# Designing a minibinder against a family I36 peptidase inhibitor

The surface that this binder covers, on a family I36 peptidase inhibitor from Streptomycetaceae, centres on a patch of aromatic and aliphatic side chains. Around it lie a short helix and loops offering charged groups and backbone hydrogen bonds.

Target sequence: MHGFGYKRAAAAAAATAAGLLLGLAPTSASATSGPIAVDRGDSRCTTAGSLCVFETEWFTGRTALYRDVDTDCVTAPYGILANINMTDRPVTFYKNTDCTGPSTTEPAGNLHSWKSLGPMYSFHA

Starting binder, 91 residues: MSEKKKKAYTIIAVQAKDEEQKKKVISLLDDLKKENPSLYGYPMEDDDLRIVVIIRDEGKAVKKIVKKIKKTGAKVGEPLVIYADDFPFLR

In silico complex, binder last:
């Protein structure tokens, strides 16, 4: 089946999904700020109120800083394999991009890496 | 006027190649904790032969601990120093 590969119905289904996403668009700003791309040793990752997420289970690779993480779902910029949660709230990380599916919760002031769980793709406090 | 006094914590990810090496690392860490009250909590990924070590210190004290862990043959990640008021899971 050739001729319709990238034209096939995907546009109609995408339009329906886009309509739903418009319905989910926040009408008010989230308190969560970020991502800010930083080096792994950036001093802001060690500041109270910060969440840093790392691409590798070694606390290396791409590193993103967030501040004031709240209950709104954040889609990660990459698969997260480690975090440092210097906020005052637990942060829950999810396998899916929309804060659904299998999850793990990082207590406030704590840190983990996830090798056996694999990467996480969204989170909220 | 004065800034808040923060404590240095050094995070070290350790990867054992097998269960025997993991046991050597854990045994070493248990011994080190008896002599180094600055060595706190090491959250572990049970199925991954992975150990995350947290040391309430930096500099020479950390370098000594890293050197000892490396002698077990385990892979040791680059230490990451953070400055924090407290990690609630550490005592």
């Amino acid at each position: 089946m050739h001729g319709f590969g990238y034209k096939r119905a995907a546009a109609a289904a995408a339009a329906t999904a886009a309509g739903l996403l418009l319905g989910l668009a926040p009408t008010s700003a989230s308190a969560t700020s970020g991502p800010i791309a930083v080096d792994r040793g950036d001093s802001r990752c060690t500041t109270a109120g910060s969440l840093c997420v790392f691409e590798t289970e070694w606390f290396t690779g791409r590193t993103a800083l967030y501040r004031d993480v709240d209950t709104d779902c954040v889609t990660a910029p990459y698969g997260i394999l480690a975090n440092i949660n210097m906020t005052d709230r637990p942060v829950t990380f999810y396998k899916n991009t929309d804060c659904t599916g299998p999850s793990t919760t990082e207590p406030a002031g704590n840190l983990h890496s996830w090798k056996s769980l694999g990467p996480m793709y969204s989170f909220h406090a | 006027m004065s800034e808040k006094k923060k404590k240095a914590y050094t995070i070290i990810a350790v990867q054992a190649k097998d269960e025997e090496q993991k046991k050597k690392v854990i045994s070493l860490l248990d011994d080190l904790k008896k002599e180094n009250p600055s060595l706190y909590g090491y959250p572990m990924e049970d199925d991954d032969l992975r150990i995350v070590v947290i040391i309430r210190d930096e500099g020479k004290a950390v370098k000594k601990i890293v050197k000892k862990i490396k002698k077990t043959g385990a892979k040791v990640g680059e230490p990451l120093v953070i400055y924090a008021d407290d990690f609630p899971f550490l005592r």

Three binder strands meet the patch, placing I11, V52, I54 and L80 among the target's F54, F59, I84 and L111. All interfaces here are generated by a model, and the effects on binding are predicted from those structures rather than measured. Each round changes the reference, meaning the best design so far. Residues belong to the binder unless identified as the target's.

## Round 1

What happens with V52Y and F89N?

The pair is expected to hurt badly. In the reference, V52 on the second strand meets target F59 and L111, while loop residue F89 rests against target G109 and N110. The variant cannot be placed reliably. Tyrosine may be too large for the valine's space, although the two changes are not separated.

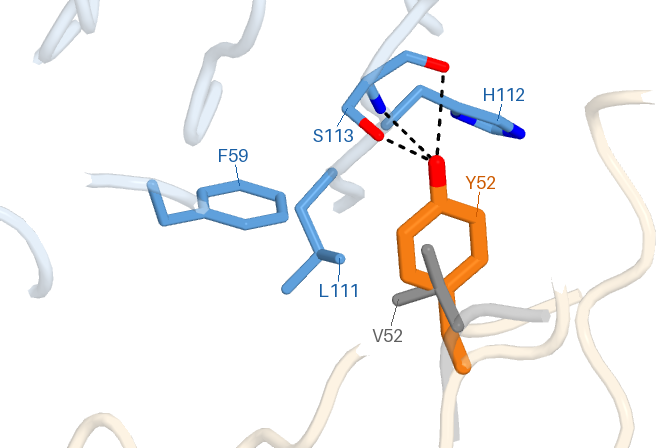
V52Y beside target F59 and L111, with the old side chain gray, the new one orange and target residues blue. Each close-up shows one of several predicted models, with close polar atoms joined by dashes; the discussion ignores those that don't recur across predictions.

## Round 2

How do A13I, E78K and F89K fare?

They are expected to hurt greatly. Beforehand, A13 on the first strand touches target W58, the loop backbone at E78 hydrogen-bonds to target R40, and F89 meets target G109 and N110. The new binding arrangement is uncertain. Crowding by isoleucine and repulsion between K78 and the target's arginine are both plausible.

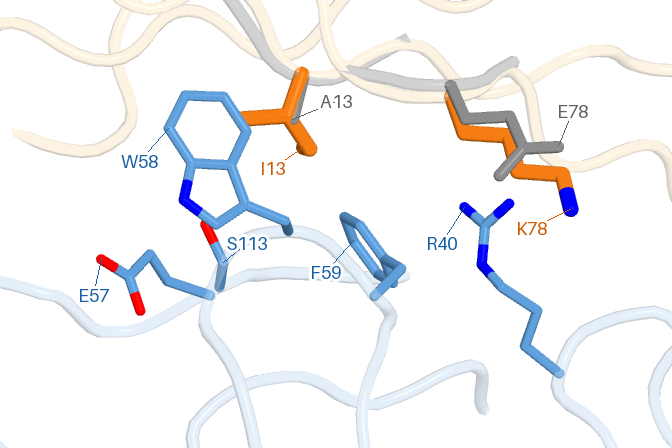
A13I and E78K near target R40, W58 and F59, with the variant overlaid on the reference pose.

## Round 3

What do D48I and L80V do together?

These changes are expected to hurt severely. Loop residue D48 hydrogen-bonds to the backbone of target K115 and S116 and to that serine's side chain; isoleucine cannot do this and keeps no stable contact. On the third strand, L80 lies against target R40 and F54, whereas valine meets target R40 and F59.

Q15 and R50 also lose their contacts with target W58, and E78 its bond to target R40, suggesting a disturbance across the interface.

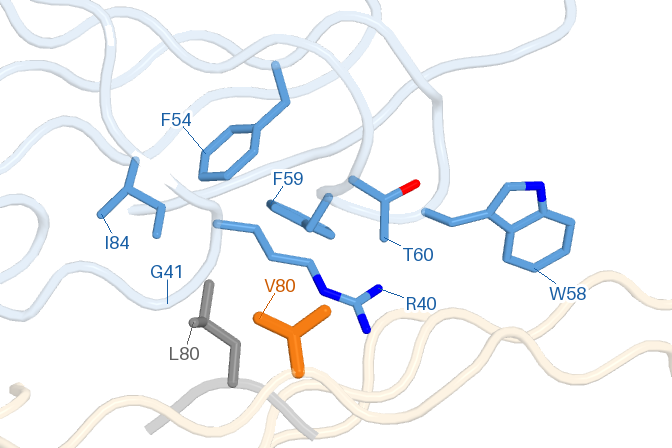
L80V among target R40, F54 and F59.

## Round 4

What is the effect of D47E, D48Y and F87L?

This set of loop changes is expected to hurt. Y48 gives up the aspartate's hydrogen bonds to target K115 and S116. However, E47 takes them over and also meets target W114, where D47 only grazed target S116. This substitution of one carboxylate for another may limit the damage. L87 keeps the phenylalanine's contact with target M86, but V52 separates from target F59.

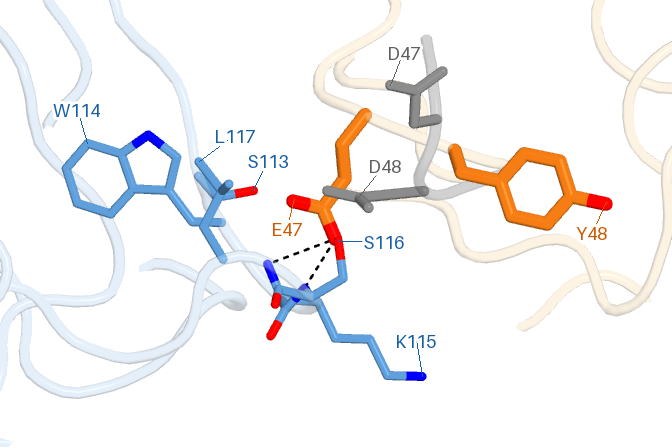
D47E and D48Y near target W114, K115 and S116, with the old binder overlaid on the new pose.

## Round 5

How does the design respond to A13I, E45P and V52G?

The combination is expected to hurt a great deal. Originally, A13 touches target W58, loop residue E45 skims target H112 and W114, and V52 contacts target F59 and L111. No dependable complex emerges afterwards. Glycine removes a hydrophobic side chain and generally destabilizes strands, so it is a reasonable suspect, though not the only one.

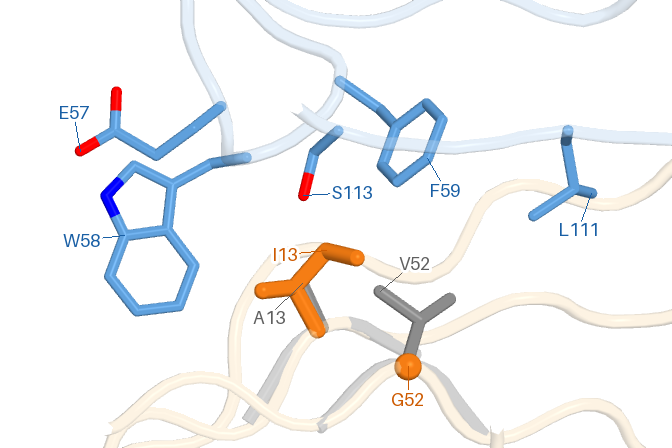
A13I and V52G near target W58, F59 and L111, with the variant superimposed on the reference pose.

## Round 6

What follows from E45N and L80I?

Together they are expected to hurt sharply. In the reference, E45 only brushes target H112 and W114, while L80 sits against target R40 and F54. The variant's position is unresolved. Isoleucine has leucine's size but branches nearer the backbone, so shape may matter at position 80, if that change is responsible.

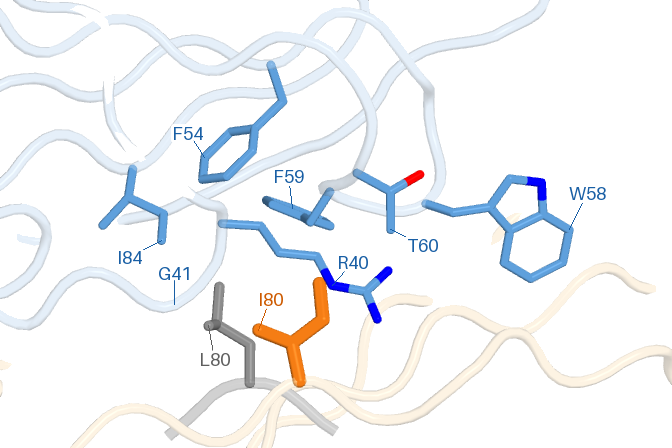
L80I beside target R40, F54 and F59.

## Round 7

Where do R50H and G77Q lead?

They are expected to hurt substantially. R50, on the second strand, forms a salt bridge with target E57, hydrogen-bonds to its backbone and lies along target W58 and S113. Loop residue G77 hardly reaches target W58. The new contacts are uncertain. Histidine may cover less of this surface, or the loop may need glycine's flexibility.

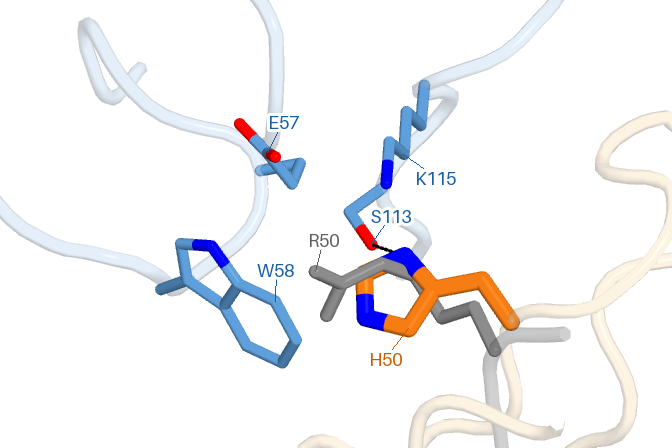
R50H near target E57, W58, S113 and K115.

## Round 8

What comes of pairing I11Y with R50E?

This pairing is expected to hurt badly. I11, on the first strand, normally nestles among target F59, I84 and L111, and R50 pairs with target E57. The variant has no trustworthy placement. Tyrosine could overfill the hydrophobic centre, while glutamate could be repelled by target E57.

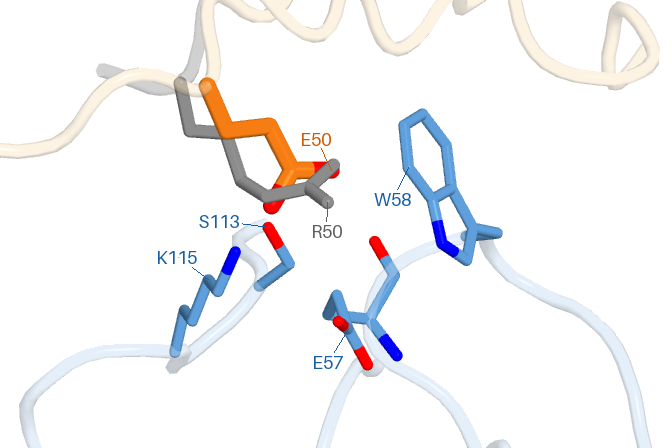
R50E near target E57 and W58, with the variant overlaid on the reference pose.

## Round 9

How do D48Y, L80W and F87R affect the design?

The trio is expected to hurt heavily. It alters the residues that hydrogen-bond to target K115 and S116, lean on target R40 and F54, and cover target M86, respectively. With the resulting complex poorly defined, lost hydrogen bonds, excess bulk and a charge beside methionine all remain possible causes.

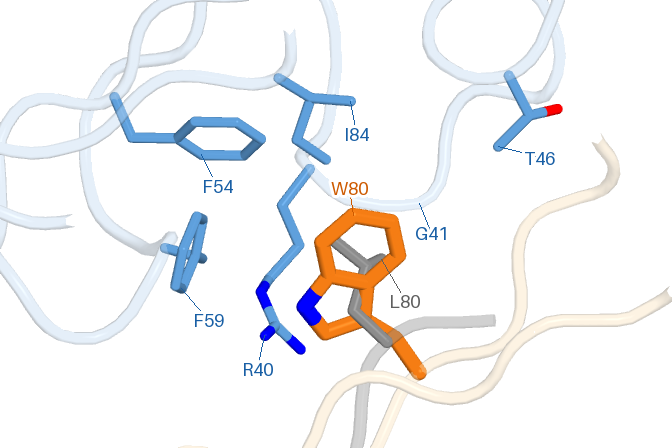
L80W near target R40, F54 and F59, with the variant superimposed on the reference pose.

## Round 10

What results from L80E and F89Y?

These changes are expected to hurt greatly. The reference has L80 against target R40 and F54, and F89 against target G109 and N110; the variant finds no reliable arrangement. Although glutamate could in principle pair with the target's arginine, burying its charge beside phenylalanine is probably costly.

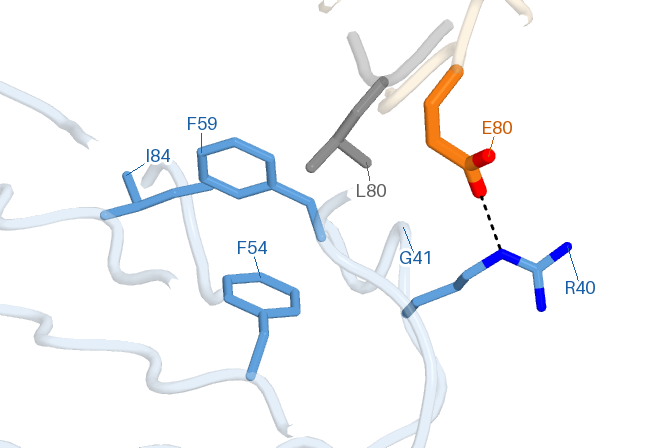
L80E among target R40, F54, F59 and I84.

## Round 11

What if the first strand receives A13I and Q15E?

The two are expected to hurt severely. Both original residues touch target W58, and their replacements cannot be located with confidence. Every variant containing A13I so far has fared poorly, which suggests limited room there, but it has always come with other changes.

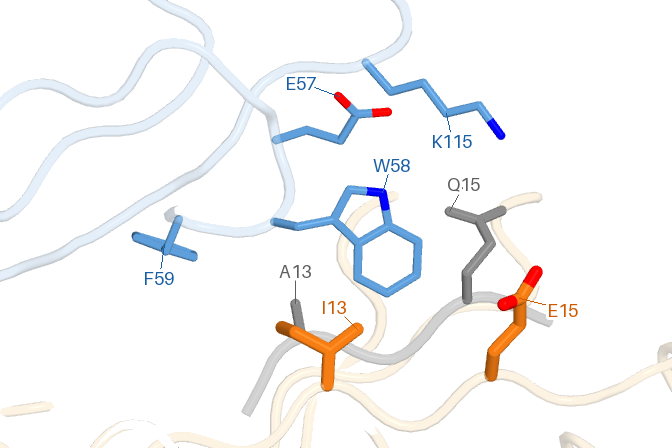
A13I and Q15E near target W58, F59 and K115.

## Round 12

How do Y83Q and F89K compare with the reference?

They are expected to help, and both are carried forward. In the terminal loop, position 83 trades a faint contact with target T46 for an equally faint one with target S43. K89 only grazes target G109, where phenylalanine rested on target G109 and N110. Elsewhere, R50 gains contact with target W114.

These contacts do not readily explain the improvement. They do suggest that F89 is dispensable, and that the other changes in round 2 were the likelier trouble.

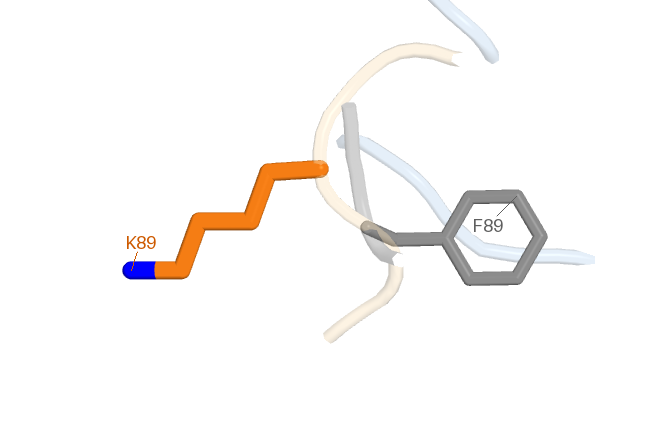
F89K, with the old binder overlaid on the new pose and no target residue close enough to be drawn.

## Round 13

What do A13I, E78K and L80V do to this reference?

They are expected to hurt a great deal. A13 now touches target W58 and F59, E78 adds a salt bridge to its backbone bond with target R40, and L80 still meets target R40 and F54. The variant's interface is unresolved. Charge reversal would remove that salt bridge, and either strand change could spoil the fit.

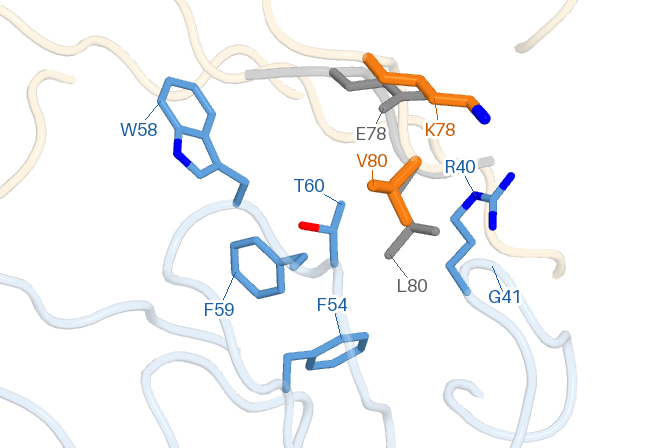
L80V and E78K near target R40, F54 and F59.

## Round 14

What is the outcome of E78A with L80K?

This pair is expected to hurt sharply. Alanine cannot keep E78's salt bridge to target R40, and lysine puts a positive charge where leucine touched target R40 and F54. Both seem unfavorable beside arginine, though no dependable structure is available to support that reading.

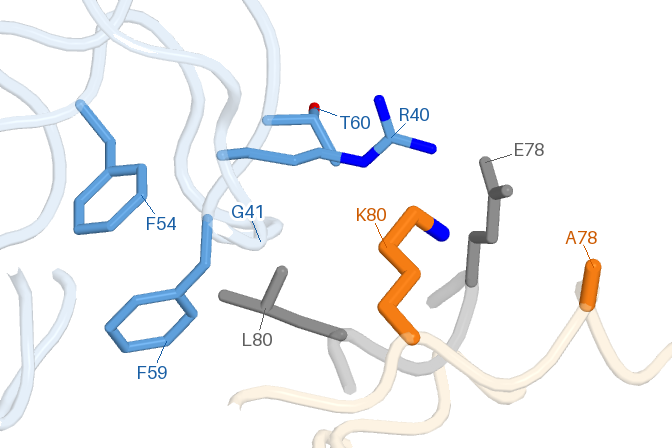
L80K and E78A beside target R40, F54 and F59.

## Round 15

How do M44Q, E45G and R50F turn out?

The set is expected to help, and all three join the reference. R50 hydrogen-bonded to target E57 and S113 and also lay against target W114 and K115. F50 gives up those bonds and sets its ring against target E57, W58 and K115.

In the preceding loop, Q44 makes a backbone hydrogen bond to target H112, which methionine only brushed, while G45 loses most of the glutamate's contact with that histidine. D48 shifts its packing from target K115 to target W114, and I82 reaches target D42. Position 50 evidently need not be charged, but no single change can take the credit.

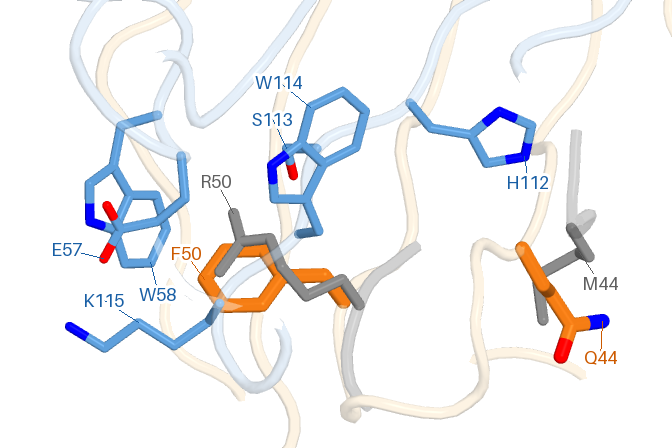
R50F and M44Q near target E57, W58, H112 and K115.

## Round 16

What happens on adding Q15E and P88I?

This pair is expected to help, and both changes are kept. E15 retains the glutamine's contact with target W58 and adds a salt bridge to target K115. Loop residue I88 touches target M86, where proline touched target M86 and G109.

Nearby, D85 gains contact with target S43 and hydrogen bonds to target T46 and T47. I82 leaves target D42, and A84 and F87 leave target T46. Either the charge pair or the rearranged loop could explain the gain. The acceptance of Q15E here adds to the suspicion of A13I in round 11, although the surrounding sequence differs.

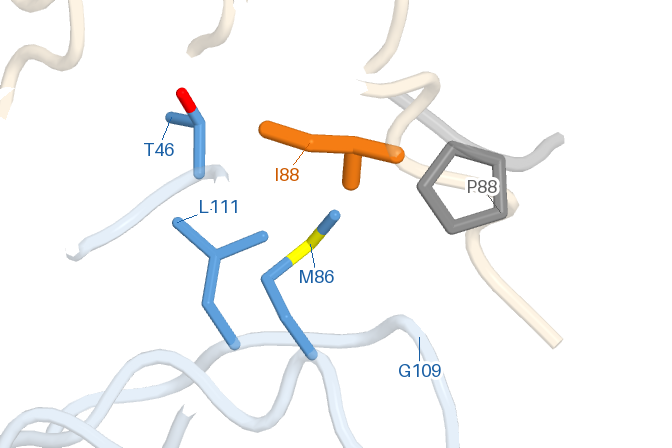
P88I near target T46, M86, G109 and L111.

## Round 17

What is the effect of D48T, F50D and V52Y?

They are expected to hurt heavily. In the reference, D48 hydrogen-bonds to target K115 and S116, F50 covers target E57, W58 and K115, and V52 meets target F59, L111 and H112. The variant cannot be positioned reliably. Possible causes are a lost carboxylate at 48, repulsion between D50 and target E57, and crowding at 52.

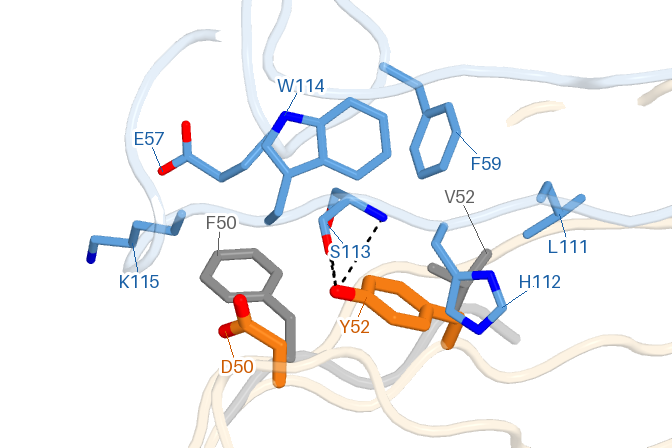
V52Y and F50D near target E57, F59, L111 and K115.

## Round 18

How do V52W and D86T fare?

The changes are expected to hurt badly. W52 keeps the valine's partners, target F59, L111 and H112, and adds a hydrogen bond to target S113. Yet I11 and A13 lose target F59, and P43 loses target H112, as though the large ring props the surfaces apart.

Loop residue D86 hydrogen-bonded to the backbone of target T46 and A48 and touched target T47, whereas threonine holds no lasting contact. R91 gains a backbone bond to target G109, apparently too little to compensate.

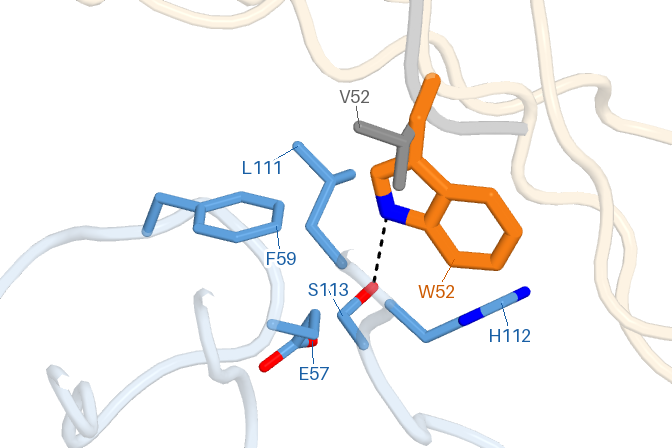
V52W among target F59, L111, H112 and S113.

## The resulting design

The best design is the reference from round 16, carrying Q15E, M44Q, E45G, R50F, Y83Q, P88I and F89K. Together these changes are expected to help greatly relative to the start, and the interface is predicted with confidence.

Final sequence: MSEKKKKAYTIIAVEAKDEEQKKKVISLLDDLKKENPSLYGYPQGDDDLFIVVIIRDEGKAVKKIVKKIKKTGAKVGEPLVIQADDFIKLR

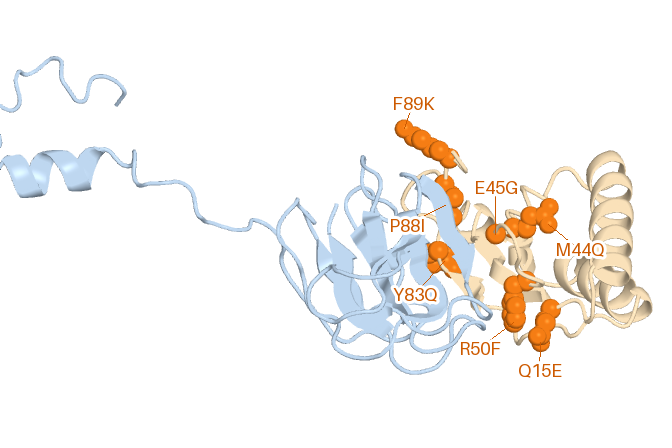
The whole final complex, with the target pale blue, the binder pale orange and side chains that differ from the start as orange spheres.

## What this target wants from a binder

Because every round combines changes, preferences at single positions are inferences. At the centre, the predictions favor closely fitted aliphatic side chains: I11, V52 and I54 over the target's F59 and L111, a small A13 beside target W58, and L80 against target R40, F54 and F59. Phenylalanine suits position 50, alongside target E57, W58 and K115.

Around the rim, they favor acidic residues: E15 pairing with target K115, D48 bonding to target K115 and S116, E78 beside target R40, and D85 and D86 along target T46 to A48. Positions 83 and 89 bond through their backbones in the final model and appear not to need aromatic side chains.

The predictions argue against combinations that enlarge A13, put glycine or a large aromatic at 52, replace L80, place an acid at 50, or remove the carboxylates at 48, 78 or 86. Overall, they favor preserving the snug aliphatic centre and seeking gains in the contacts around it.